Student: The target is RaiA, a ribosome-associated translation inhibitor from Pelagicoccus, and the binder is a nanobody, numbered sequentially along its chain.

Target: MHVQTIDGRLPIQVETVNLKLRNHFKEALLGKACRLFRRHSQLLGVKLRVRREETGTSPSRYLATVQLVLPGYDRIVVKKGERLPNLLSETLEVAGRQLRRRARALRAKKRS

Starting nanobody: EVQLVESGGGLVQAGGSLRLSCVASGITVSDAFLAWYRQPPGNERDWVATIFRTRIRYADSVKGRFTVSRDNAKNTLYLQMNSLEPEDTATYYCWDIENRIWGQGTLVTVSS

Which site are we considering?

Tutor: The target's N-terminal stretch, Met1 to Ile12, the helix face from Glu27 to Arg38, and Ser41 to Leu44 just beyond. All structures and outcomes here come from prediction, with no binding measured. Each mutant is compared with the parent, the best design so far. The starting nanobody has no reliable docking position.

Student: Is the Arg55His, Glu98Gln mutant worse at binding than the parent?

Tutor: Yes, it is predicted to be worse. The swaps remove charges from the binder's CDR2 and CDR3 loops, but neither version docks convincingly, so contacts cannot explain it.

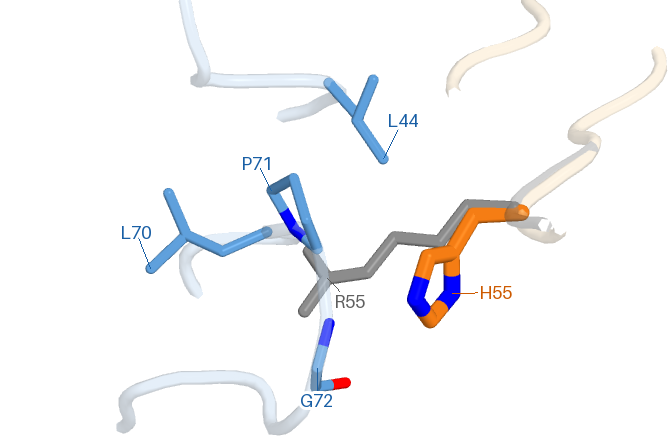
Arg55His near target Leu44, Leu70 and Pro71, the old binder overlaid on the new pose, with the old side chain gray, the new orange and target residues blue. Here and below, any dashes link polar atoms that lie close in one sampled model; the discussion ignores those that don't recur across predictions.

Student: Assume Phe52Asp and Glu98Gly are introduced. Does binding drop?

Tutor: Yes, it is predicted to drop. CDR2 trades an aromatic ring for an acid and CDR3 loses a side chain, with the placement still uncertain.

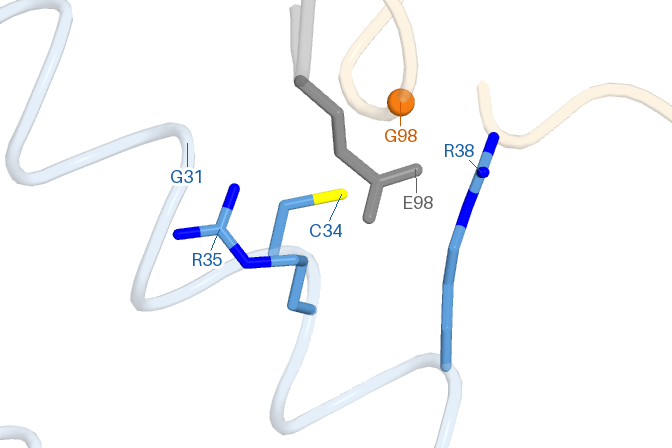
Glu98Gly beside target Cys34, Arg35 and Arg38.

Student: Would you expect Phe33Met with Glu98Leu to loosen the hold?

Tutor: Yes, it loosens in the model. CDR1 gets a flexible chain for a ring, and CDR3 a hydrocarbon for an acid. There are no dependable contacts to interpret.

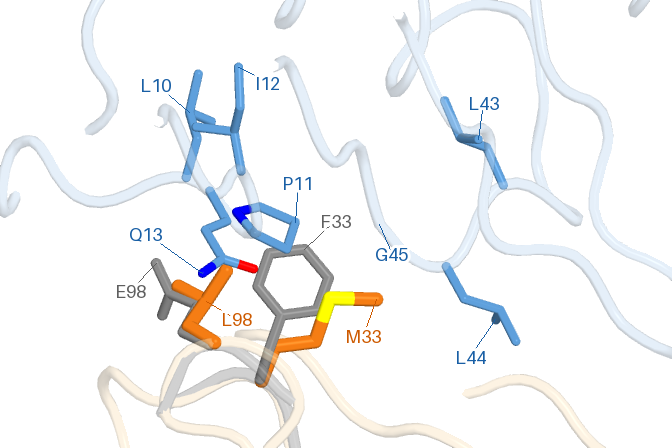
Phe33Met and Glu98Leu near target Leu10, Pro11 and Leu44, with the old binder overlaid on the new pose.

Student: Is Ala32Thr with Arg53Lys worse than the parent?

Tutor: Yes, it is computed to be worse. CDR1 gains a branched side chain and CDR2 keeps its charge, but docking stays unresolved. The starting design remains the parent.

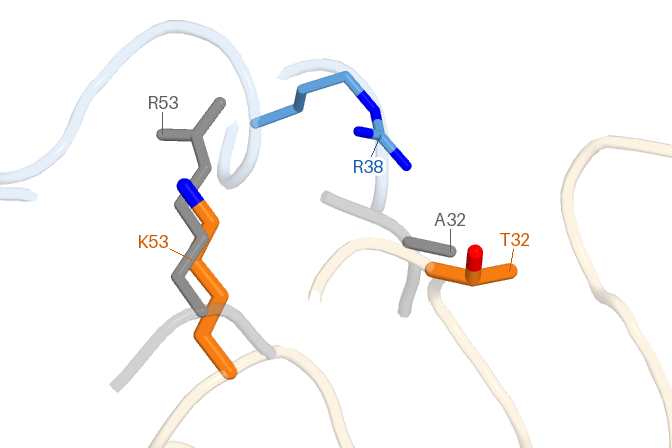
Ala32Thr and Arg53Lys with target Arg38.

Student: Suppose we make Ala32Gly and Arg100Gln. Does binding fall?

Tutor: No, it is predicted to rise, and this becomes the parent. A credible pose appears, with Gln100 in CDR3 hydrogen-bonding to the backbone of target Glu27 and Gly32 grazing target Arg38. Shedding a positive charge may suit this arginine-bearing helix, though neither swap is tested alone.

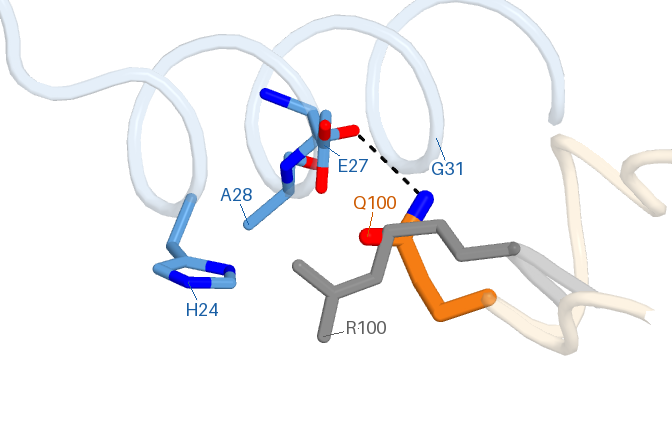
Arg100Gln beside target His24, Glu27 and Ala28.

Student: Would Gly32Ala with Arg57Tyr weaken the grip?

Tutor: No, the predicted grip tightens, and both swaps carry forward. The restored Ala32 only brushes target Arg38, as glycine did. In CDR2, Arg57 lies along target Thr5, Ile6 and Asp7, whereas Tyr57 rests on target Pro11 in a shifted pose. Aromatic rings stack well against proline, a plausible source of the gain.

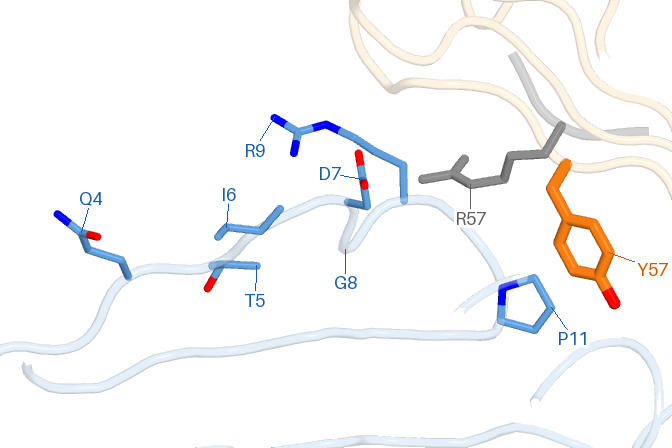
Arg57Tyr among target Thr5, Ile6, Asp7 and Pro11.

Student: Is Phe33Val with Thr50Ser a poorer binder than this parent?

Tutor: Yes, far poorer by prediction, with no trustworthy pose left. The parent's Phe33 lies against target Cys34 and Phe37, and its Thr50 against target Leu10. Both swaps shrink side chains, probably leaving that hydrophobic surface poorly covered.

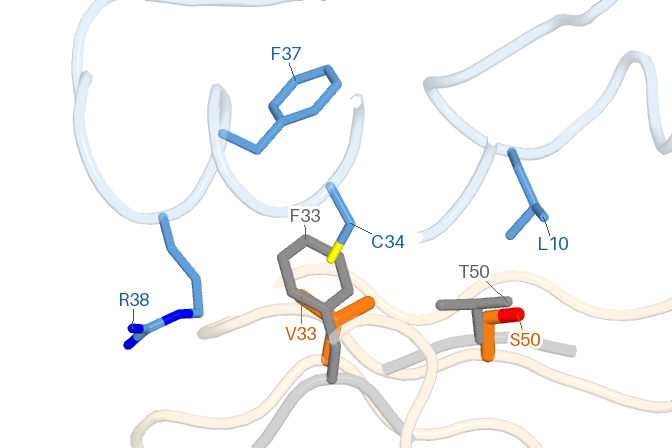
Phe33Val and Thr50Ser near target Leu10, Cys34 and Phe37.

Student: Assume Ile97Ala and Gln100Arg go in. Does binding drop?

Tutor: Yes, it is predicted to drop sharply, and the docking becomes unreliable. Alanine probably cannot fill the space Ile97 occupies against target Leu30 and Cys34. Arg100, also present in the undocked early designs, replaces the glutamine that bonds to target Glu27.

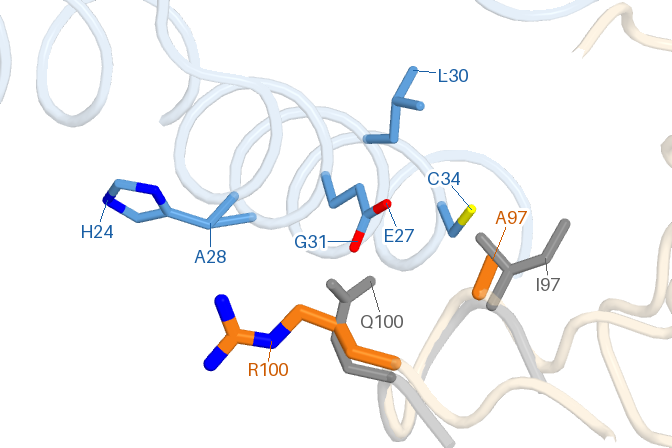
Ile97Ala and Gln100Arg near target Glu27, Leu30 and Cys34.

Student: Would you expect Phe33Leu with Arg53Asn to loosen the hold?

Tutor: Yes, greatly in the model, which no longer settles on a pose. Binder Arg53 sits near target Arg38, so removing its charge might seem helpful. Any such benefit may be outweighed by losing the Phe33 ring against target Cys34 and Phe37.

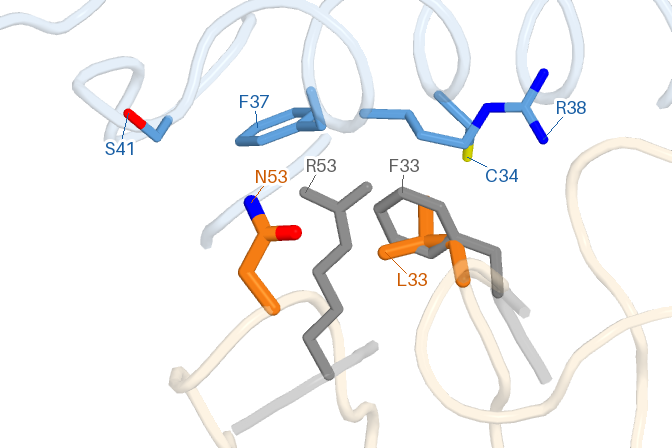
Phe33Leu and Arg53Asn near target Cys34, Phe37 and Arg38.

Student: Is the Tyr57Ile, Ile97Thr mutant worse?

Tutor: Yes, it is predicted to be much worse, without a clear placement. The binder gives up the ring on target Pro11 and puts a smaller, polar side chain where Ile97 meets target Leu30 and Cys34. Either could be responsible.

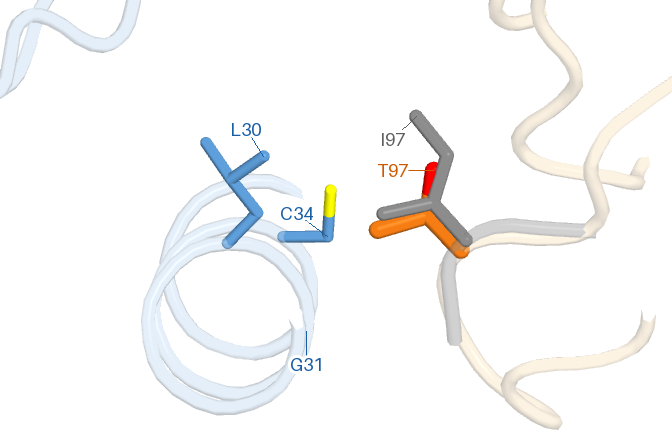
Ile97Thr near target Leu30 and Cys34, with the mutant overlaid on the parent's pose.

Student: With Phe33Asp and Tyr57Leu, does binding decline?

Tutor: Yes, the predicted decline is large, and no convincing complex forms. The rings on target Phe37 and Pro11 both go, and burying aspartate against a hydrophobic patch is likely to be costly.

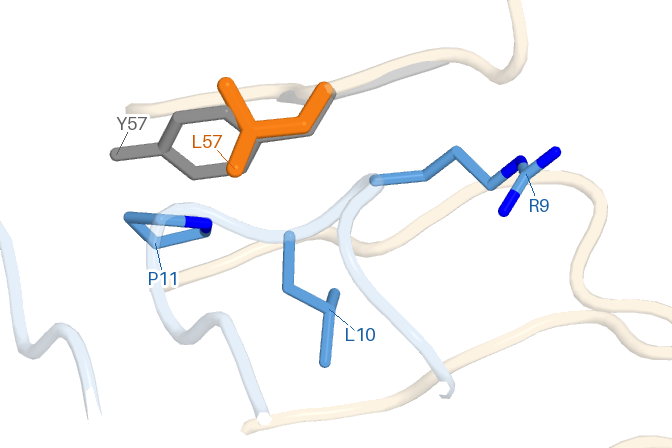
Tyr57Leu near target Arg9, Leu10 and Pro11, with the mutant overlaid on the parent's pose.

Student: Would Tyr58Gln with Gln100Val loosen the hold?

Tutor: No, the modelled hold is far tighter, making this the parent. Tyr58 has no consistent contact, but Gln58 lies against target Thr5 and Asp7, hydrogen-bonds to Asp7, and pairs its backbone with target Ile6 and Gly8. CDR2 thus behaves like an added strand. Val100 still touches target Glu27 without glutamine's hydrogen bond, so that bond appears dispensable.

The pose also shifts: binder Thr50 leaves target Leu10 to join binder Phe33 on target Pro11, and binder Phe52 reaches target Phe37. The credit belongs to the pair of swaps.

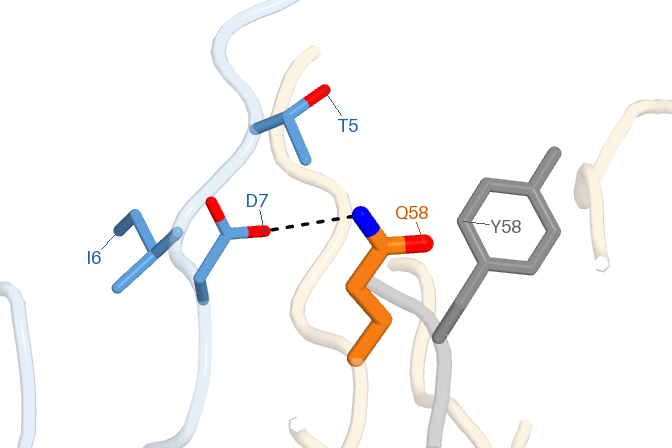
Tyr58Gln beside target Thr5, Ile6 and Asp7.

Student: Is Arg53Phe with Glu98Ile worse than the new parent?

Tutor: Yes, far worse in the prediction, with the pose now uncertain. The parent's Glu98 touches target Cys34 and forms a salt bridge with target Arg38, which isoleucine cannot do. That loss may outweigh any relief from removing the binder's Arg53 charge nearby.

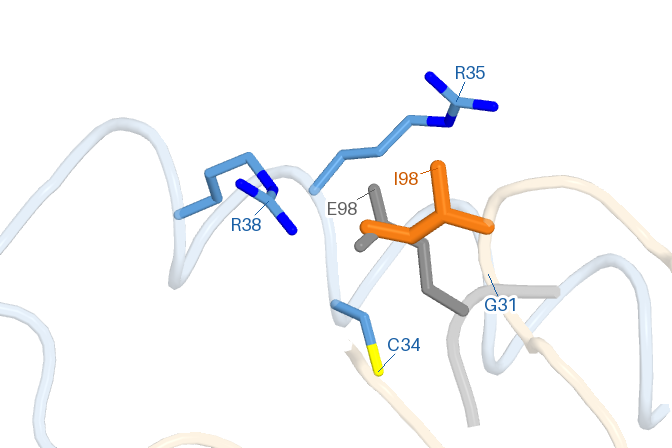
Glu98Ile near target Cys34, Arg35 and Arg38.

Student: Assume Thr54Tyr and Arg55Phe are introduced. Does binding drop?

Tutor: No, it is predicted to stay about level, so the parent stands. Like threonine, Tyr54 touches target Met1 and bonds to target Gln4 backbone to backbone. Arg55 hydrogen-bonds to target Gln4 and the backbones of Ser41 and Leu43, and touches Leu44. Phe55 loses those bonds but nestles against target Gln4, Ile6 and Leu44, so extra packing may compensate.

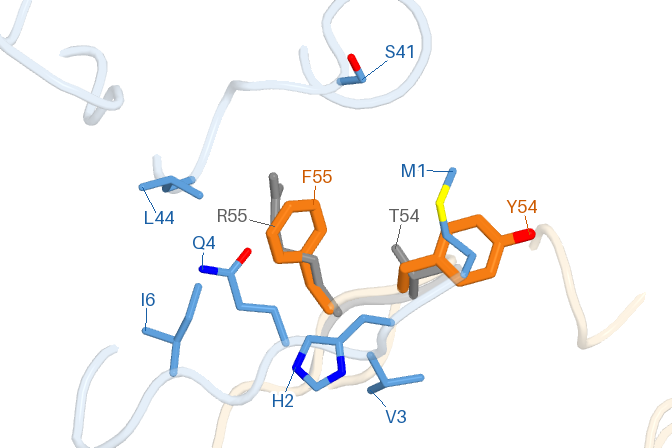
Thr54Tyr and Arg55Phe near target Met1, Gln4, Ile6 and Leu44.

Student: Would you expect Phe33His with Phe52Asn to weaken the grip?

Tutor: Yes, the computed grip weakens greatly and the placement becomes doubtful. Phe33 covers target Pro11, Cys34 and Phe37, while Phe52 covers target Phe37 and Arg38. Smaller, more polar replacements probably disrupt this aromatic cluster.

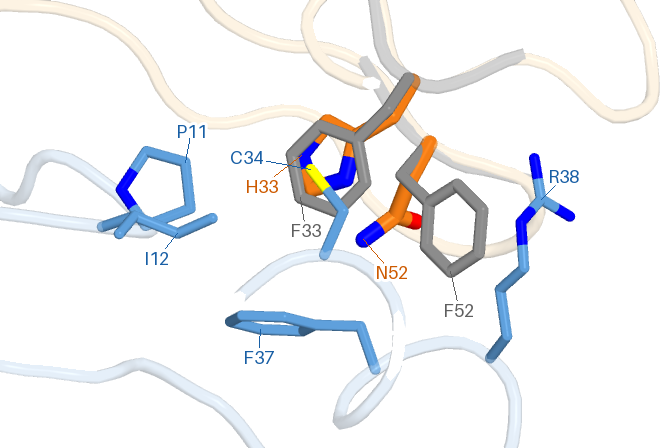
Phe33His and Phe52Asn near target Pro11, Phe37 and Arg38, with the mutant overlaid on the parent's pose.

Student: Is the Asp31Glu, Thr50Arg mutant worse?

Tutor: Yes, it is predicted to be far worse, with no dependable docking. Asp31 in CDR1 holds target Arg38 through a salt bridge and a backbone hydrogen bond, and glutamate at least keeps the charge. The likelier culprit is a long, charged arginine where Thr50 fits against target Pro11.

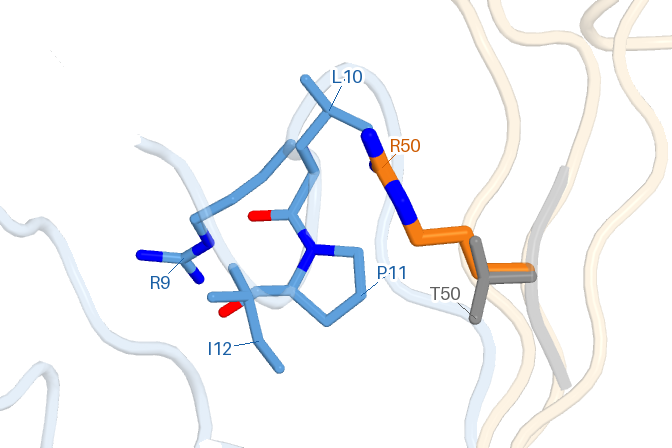
Thr50Arg near target Arg9, Leu10 and Pro11, with the mutant overlaid on the parent's pose.

Student: Suppose we make Arg53Lys and Ile56Gly. Does binding fall?

Tutor: Yes, the predicted fall is steep. Lys53 just skims target Ser41, rather than sitting by Arg38. Ile56 rests on target Val3 and pairs its backbone with target Gln4 and Ile6, but Gly56 merely brushes Ile6. Binder Thr54 also loses target Met1 and Gln4. Flexible glycine probably frays the strand pairing, and new contacts with target Arg9 and Arg35 do not make up for it.

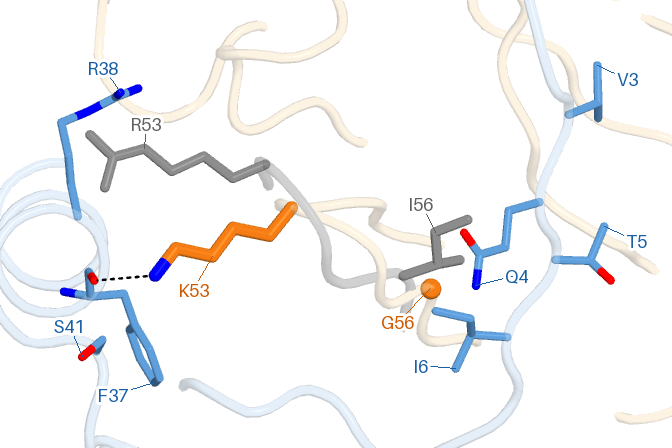
Arg53Lys and Ile56Gly near target Val3, Gln4, Ile6 and Ser41.

Student: Would Thr54Gly with Tyr57Asp loosen the hold?

Tutor: Yes, it loosens greatly in the model, and the pose moves. Gly54 keeps neither of threonine's contacts with target Met1 and Gln4. In this parent, Tyr57 touches target Ile6 and Pro11 and hydrogen-bonds to the backbone of target Leu44, whereas Asp57 only lies against target Arg9. The binder seems to lose both a strand anchor and a well-fitting ring.

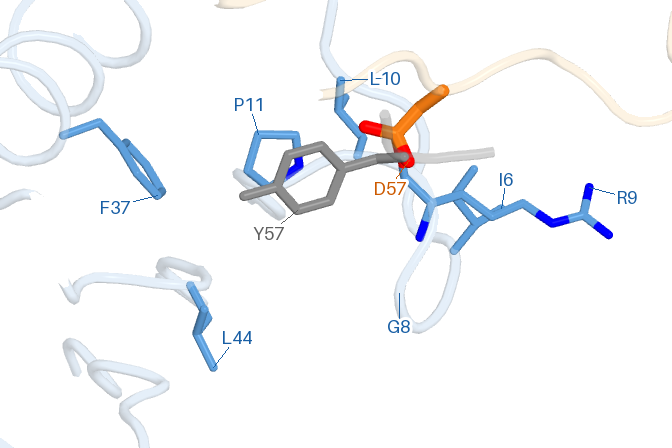
Tyr57Asp among target Ile6, Arg9, Pro11 and Leu44.

Student: Is Gln58Tyr with Glu98Gln worse than the parent?

Tutor: Yes, it is predicted to be much worse. Tyr58 keeps contact with target Thr5 but loses glutamine's bonds to target Ile6, Asp7 and Gly8. Gln98 still touches target Cys34, but its link to target Arg38 becomes a neutral hydrogen bond. Binder Asp60 and Trp102 also lose contacts with target Gly8 and Glu27, respectively. Both strand pairing and charge pairing probably matter.

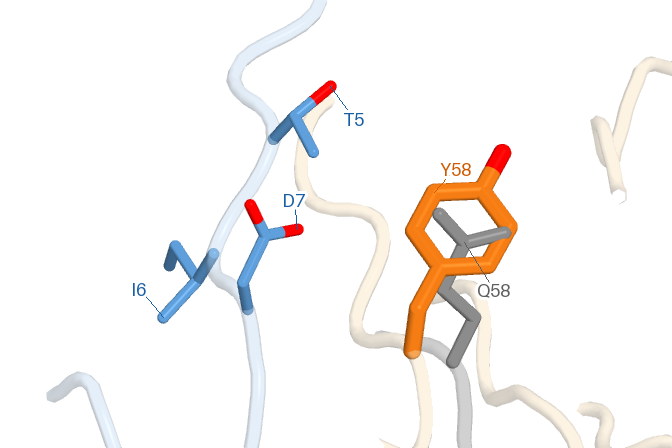
Gln58Tyr beside target Thr5, Ile6 and Asp7.

Student: Which design is best overall?

Tutor: The one carrying Arg57Tyr, Tyr58Gln and Gln100Val in place of the original Arg57, Tyr58 and Arg100. It is predicted to bind far better than the start, with moderate confidence in its interface.

Final nanobody: EVQLVESGGGLVQAGGSLRLSCVASGITVSDAFLAWYRQPPGNERDWVATIFRTRIYQADSVKGRFTVSRDNAKNTLYLQMNSLEPEDTATYYCWDIENVIWGQGTLVTVSS

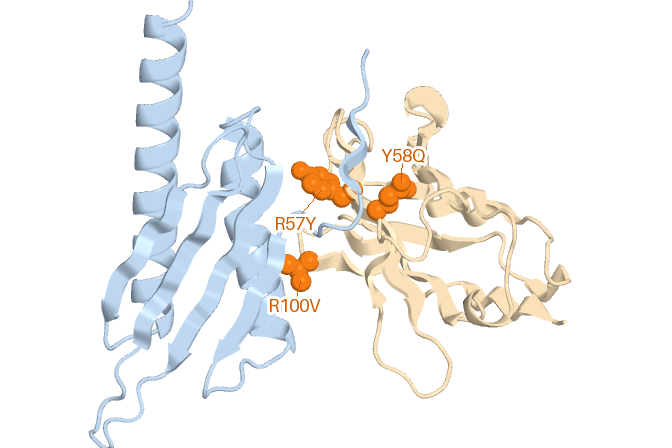
The final complex, with the target pale blue, the binder pale orange and side chains that differ from the start as orange spheres.

Student: What does this target want from a binder?

Tutor: The predictions favor a CDR2 that pairs with the target's backbone from Gln4 to Gly8, using Ile56, Tyr57 for target Ile6 and Pro11, and Gln58 for target Asp7. Binder positions 54 and 55 tolerate aromatics together.

They also favor hydrophobic cover: binder Phe33 and Phe52 around target Phe37, compact Thr50 on target Pro11, and Ile97 on target Leu30 and Cys34. Target Arg38 suits the binder's acidic Asp31 and Glu98, while neutral valine or glutamine serves at binder position 100.

They disfavor glycine in the paired strand, smaller or polar replacements in the hydrophobic core, neutralizing Glu98, and arginine at binder positions 50 or 100. Since the swaps come in pairs, each single-position preference remains an inference.